Reading mutations in a minibinder for a WW domain-containing protein

The starting design is a 71-residue minibinder set against a WW domain-containing protein from Kickxellaceae, possibly just one domain of it.

Target: MGVSGDIEDAPVPAWKGIHQRAVDGGEQTYIDPATGYTVFTELSHRERGYCCGNACRHCPFEHDNVGKPDQLKQQARAAREARKQARKASKAEQLKTLGDDDSSSK

Starting design: SVDAELIVYFEDGKYRIVVVVDDEEEVYTAKTLKEVRRVFEYILEKYKNNPEAYMLIRPDVLINIEALFLR

Computed backbone of the complex, before any changes:
Amino acid sequence: MGVSGDIEDAPVPAWKGIHQRAVDGGEQTYIDPATGYTVFTELSHRERGYCCGNACRHCPFEHDNVGKPDQLKQQARAAREARKQARKASKAEQLKTLGDDDSSSK
Amino acid sequence: SVDAELIVYFEDGKYRIVVVVDDEEEVYTAKTLKEVRRVFEYILEKYKNNPEAYMLIRPDVLINIEALFLR
Repeated sequence: MGVSGDIEDAPVPAWKGIHQRAVDGGEQTYIDPATGYTVFTELSHRERGYCCGNACRHCPFEHDNVGKPDQLKQQARAAREARKQARKASKAEQLKTLGDDDSSSK
Repeated sequence: SVDAELIVYFEDGKYRIVVVVDDEEEVYTAKTLKEVRRVFEYILEKYKNNPEAYMLIRPDVLINIEALFLR
């Protein structure tokens, strides 16, 4: 209880089962019982779309951006541009649908 | 309709914290992790009253707090 790092022959950390259950339930976070910390699941990282660059526990990108600030900056910019383009496409589709409705009903 | 993000990296002996909200970029520099923590607190306070931006920035702050301070 007092020294959490001393569990030497415990091959499965307590959080592995908790993380898997959180992922299966679609959760963005869970509480690590050994530390009390809120920890972000791989689903949260996948939604963000790139490695944080700072060795997050549940990185689904194999920590690919650690030590690579230019790569991190490029991926963050690319993710933002992708979200921007998705918003523009969704808005354009809405306007097309509204314009069709106006044409047929007026 | 707000887009926002925050990243942190270490470069040239310093931490860089970059916040982007709807193509407006802010860059903060910190020499130490203690200063990084103060920058995070400032950013969260700055965006506290912009809930759309706050809800996107806060997870990025917390992810980096986990990675940098709470290992």

The binder's first strand lies along target P69, L72, K73 and A76, while its second helix covers target F40, H45, R48, N54 and C56. Binder D3, E5 and D23 form salt bridges with target R83 and K84. All structures and outcomes here are model predictions, and experiments might disagree. Mutations are always in the binder, and each design is compared with the baseline, the best design so far.

1. What does S1G do at the binder's N-terminus? Prediction: the modelled interface is about as good as before, and the baseline stays. Serine and glycine both only graze target R87, so the hydroxyl seems to contribute little.

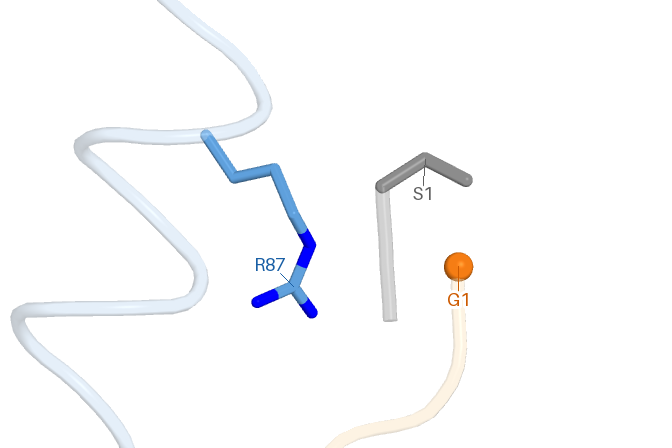
S1G near target R87, with the old side chain in gray, the new one in orange and the target in blue. Dashes in these pictures mark polar contacts in a single prediction; a bond that most other predictions lack is treated as absent in the text.

2. How does E11Q+I63M, in the first strand and second helix, fare? Prediction: it is predicted to bind better and becomes the baseline. Q11 rests against target P69 as glutamate did. M63 keeps isoleucine's contacts with target F40, H45 and R48 and also reaches C56. A longer, flexible side chain may fill this site more fully, though neither mutation is tested alone.

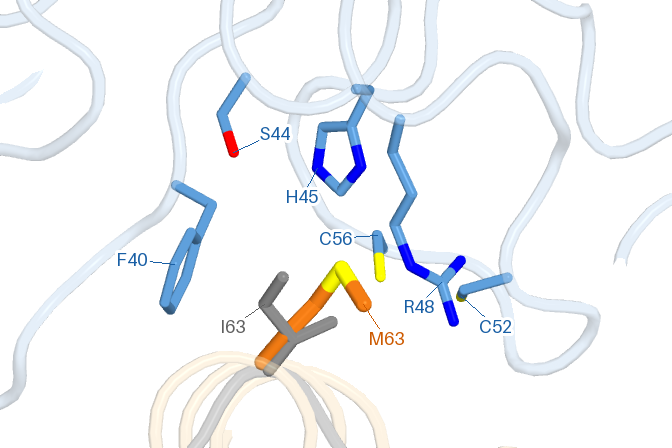
I63M among target F40, H45, R48, C52 and C56.

3. What follows from V20D+E66Y, in the second strand and second helix? Prediction: the modelled interface deteriorates sharply. D20 adds a salt bridge to valine's contact with target R80. Y66 hydrogen-bonds to target D32 and R57 and touches Y37 and V39, but glutamate's bonds to the backbone of target F40 and R57 go, as does binder D60's bridge to target R48. The new contacts may not repay those losses, and either mutation could be responsible.

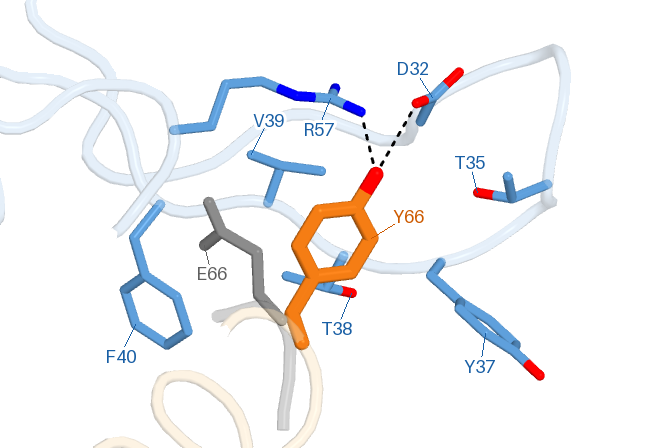
E66Y beside target D32, Y37, V39, F40 and R57.

4. What happens with Y9N in the first strand? Prediction: the design is a far poorer predicted binder. Tyrosine lies against target P69 and K73, whereas with asparagine the binder cannot be placed reliably. The broad ring probably supplies packing that a small amide cannot.

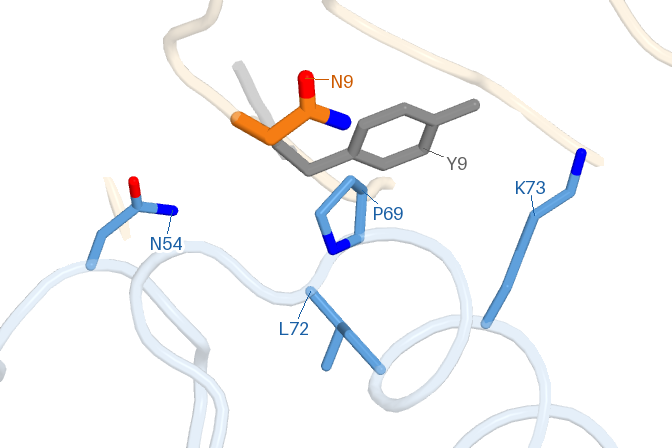
Y9N with target N54, P69, L72 and K73.

5. Where does D60V, in the second helix, leave the design? Prediction: it comes out behind. Aspartate forms a salt bridge with target R48, while valine finds no lasting partner, and binder E5's bridge to target R80 also disappears. A greasy side chain may be a poor neighbour for R48.

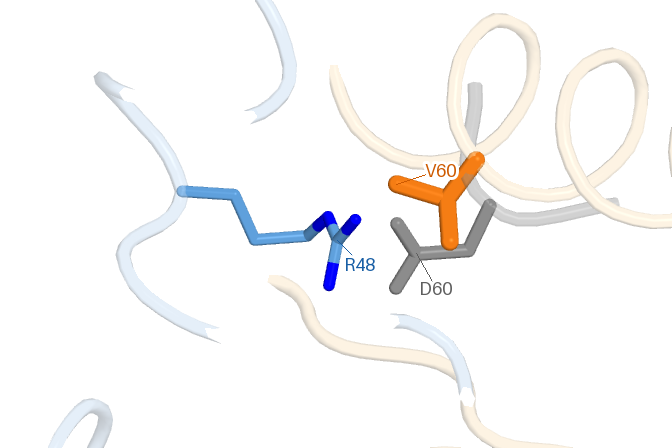
D60V next to target R48.

6. What is the effect of D3E+Q11H, near the N-terminus and in the first strand? Prediction: expected binding is essentially unchanged, so the baseline stands. E3 keeps the salt bridges to target R83 and R87 and leans on R80 and R87. H11 lets go of target P69, binder E5 loses its hydrogen bond to target Y50, and binder I7 leaves target A76. Gains and losses may cancel.

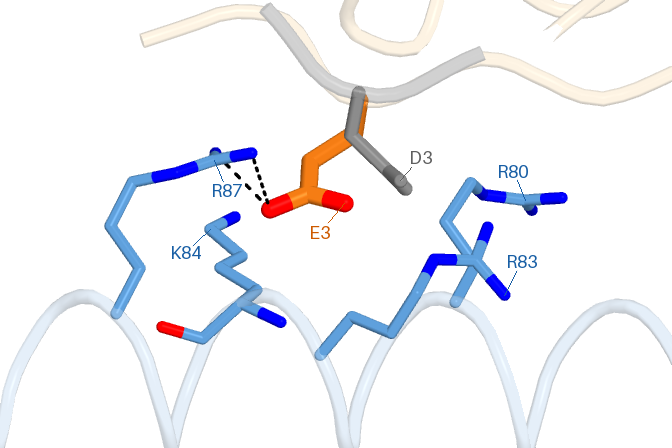
D3E facing target R80, R83, K84 and R87.

7. How does the first strand respond to L6D? Prediction: the design is predicted to bind much more weakly. L6 hydrogen-bonds to target R48 through its backbone, and with aspartate no dependable binding position emerges. Since aspartate offers the same backbone, the likelier cause is a charge disturbing the strand or the binder's fold.

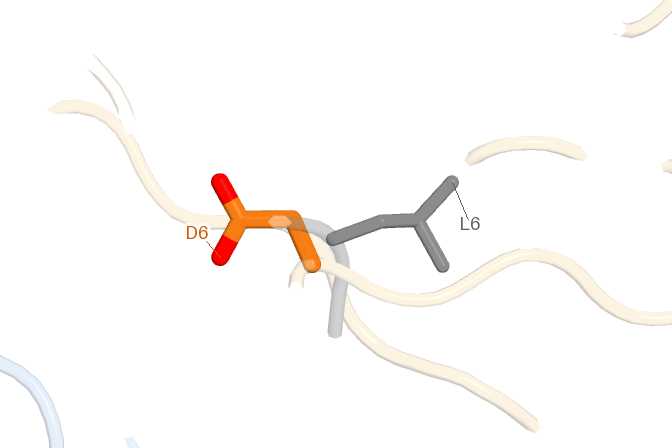
L6D, with no target residue near enough to be drawn.

8. What comes of E5Q in the first strand? Prediction: the modelled interface improves, making this the baseline. Glutamine gives up the salt bridges to target R80 and R83 but keeps the hydrogen bond to Y50 and forms new ones to R80 and the backbone of A76. An amide can donate as well as accept hydrogen bonds, which may explain the gain. Binder D60's bridge to target R48 is lost too, so that bridge appears dispensable.

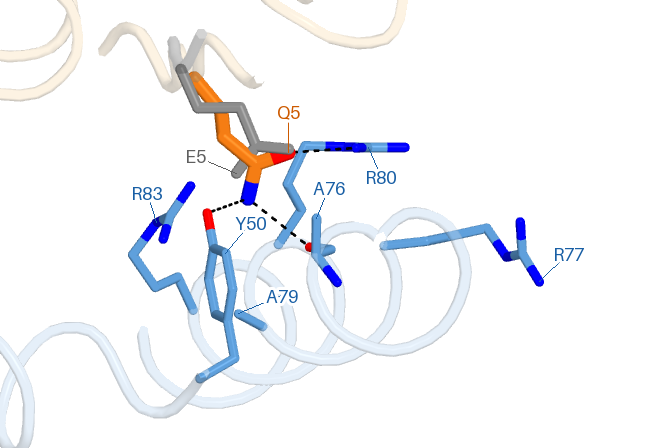
E5Q among target Y50, A76, R80 and R83.

9. What does R58L do in the second helix? Prediction: it comes out ahead and is carried forward as the baseline. Neither side chain holds a consistent contact with the target, and binder I7 loses touch with target Y50. The contacts do not explain the gain, though removing a positive charge might suit so basic a target surface.

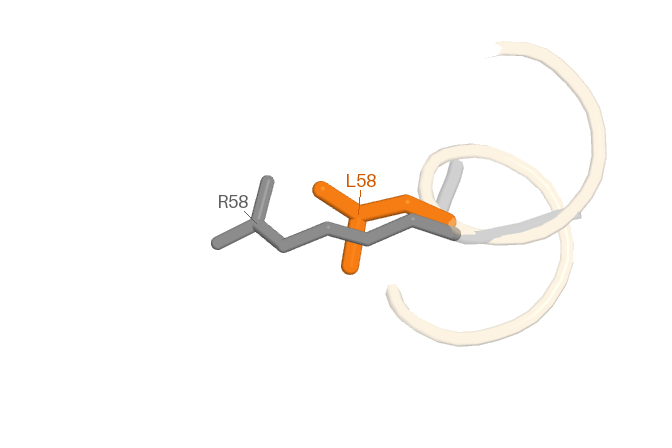
R58L, with no target residue close enough to show.

10. How does S1A+A67I, at the N-terminus and in the second helix, compare? Prediction: it is predicted to bind far worse. A1 only brushes target R87, like serine. I67 adds target C52 to alanine's contacts with N54 and C56, but binder M63 loses C52 and binder D3 no longer leans on target R87. Crowding at position 67 is plausible, although the pair is not separated.

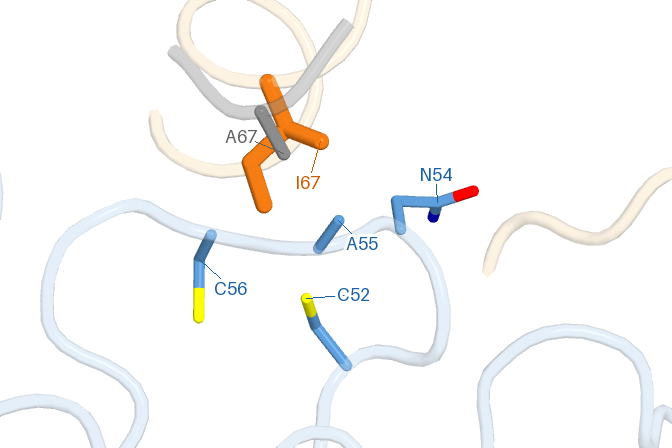
A67I beside target C52, N54, A55 and C56.

11. What about V8F in the first strand? Prediction: the design is a poorer predicted binder. F8 keeps the backbone hydrogen bond to target N54 and adds side-chain contact there, while binder L68 loses its own. The ring may displace that leucine, outweighing new contacts from binder I7, Y9 and Q11 to target Y50, L72 and K73, respectively.

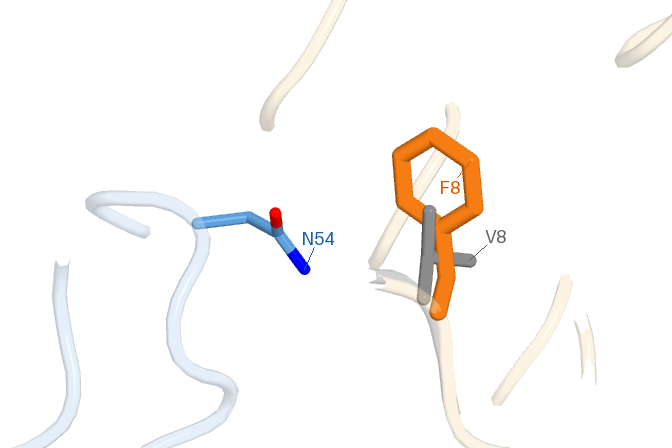
V8F next to target N54.

12. What results from Q5F+F69Y, in the first strand and second helix? Prediction: the design falls far behind. F5 lies against target A76, R77 and R80 but cannot make glutamine's hydrogen bonds, and Y69 loses phenylalanine's contact with target Y37. Either loss could matter, and a new salt bridge from binder E25 to target R77 does not rescue the pair.

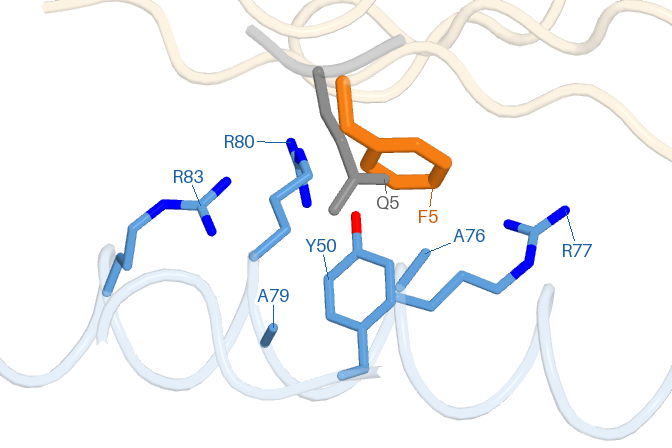
Q5F among target Y50, A76, R77 and R80.

13. How does N64D play out in the second helix? Prediction: weaker binding is expected. Both side chains hydrogen-bond to target N54. Binder L6 and D60 regain their links to target R48, while binder D3 parts from target R87. The contacts give no clear cause, but a neutral amide may suit this spot better than a charge.

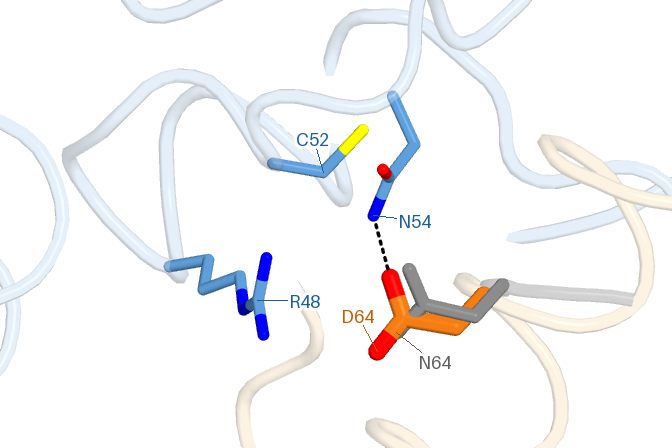
N64D with target R48, C52 and N54.

14. What does L68Y bring to the second helix? Prediction: the modelled interface deteriorates. Tyrosine keeps leucine's contact with target N54 and adds a hydrogen bond to it. The contacts alone do not account for the decline, though the larger ring may fit awkwardly.

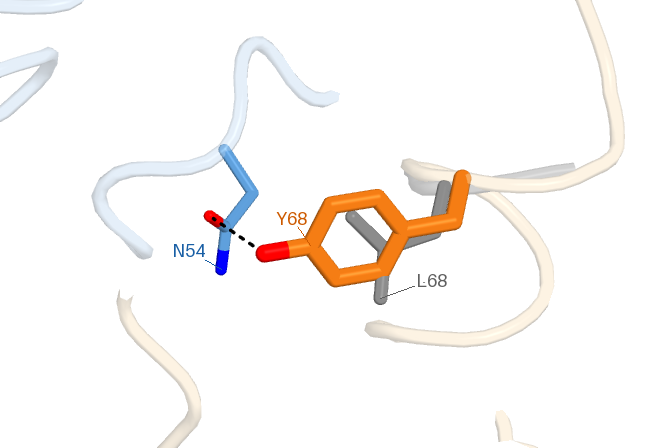
L68Y beside target N54.

15. What happens with I65S in the same helix? Prediction: it is predicted to bind worse. Isoleucine sits against target Y37, a contact that serine fails to keep. Binder L70 also leaves target R57, although binder Y9 gains target L72. Nonpolar bulk probably helps seat this helix.

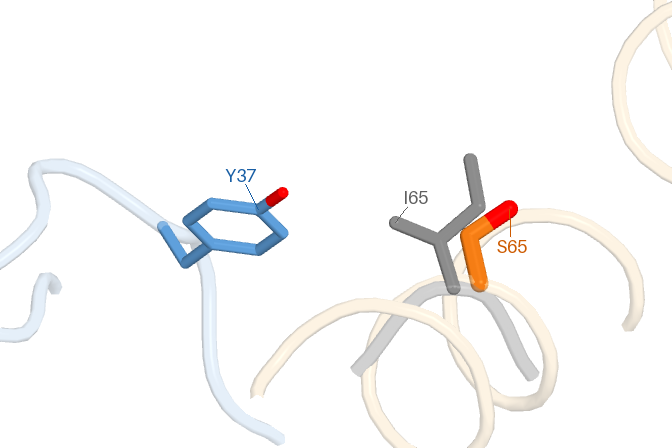
I65S near target Y37.

16. How does P59F, early in the second helix, turn out? Prediction: the design is a much poorer predicted binder. Both residues touch target F40, but binder D3's distant salt bridge to target R87 disappears. Proline's compact, rigid ring may position the helix in a way phenylalanine cannot.

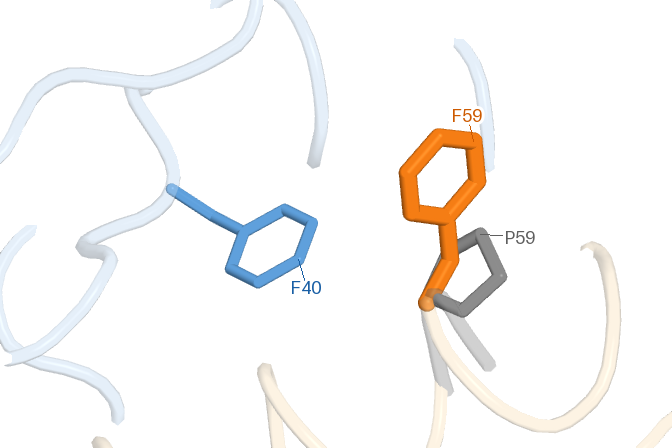
P59F against target F40.

The best design is design 9, carrying E5Q+E11Q+R58L+I63M. It is predicted to bind far better than the starting design, and its interface is modelled with confidence.

Final design: SVDAQLIVYFQDGKYRIVVVVDDEEEVYTAKTLKEVRRVFEYILEKYKNNPEAYMLILPDVLMNIEALFLR

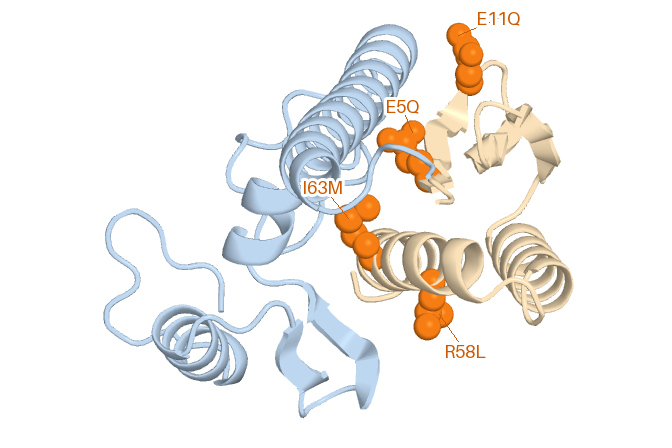
The final complex, with the target in pale blue, the binder in pale orange and side chains that differ from the start as orange spheres.

For this target, the predictions favor a strand and a helix that fit closely. On the binder's strand, they favor an amide at 5 bonding to target Y50, A76 and R80, leucine over a charge at 6, valine over a ring at 8, and tyrosine at 9 against target P69 and K73. Either acid at binder position 3 can pair with target R83 and R87.

On the binder's helix, they favor leucine over arginine at 58, proline at 59 by target F40, aspartate over valine at 60, asparagine at 64 and leucine at 68 by target N54, and nonpolar bulk at 65 against target Y37. Support for binder M63, E66, A67 and F69 is less direct, since those positions change only in pairs. The predictions argue against crowding target N54 or F40 with aromatic rings, shrinking binder Y9 or I65 to small polar residues, and assuming that an extra salt bridge or hydrogen bond is always a gain.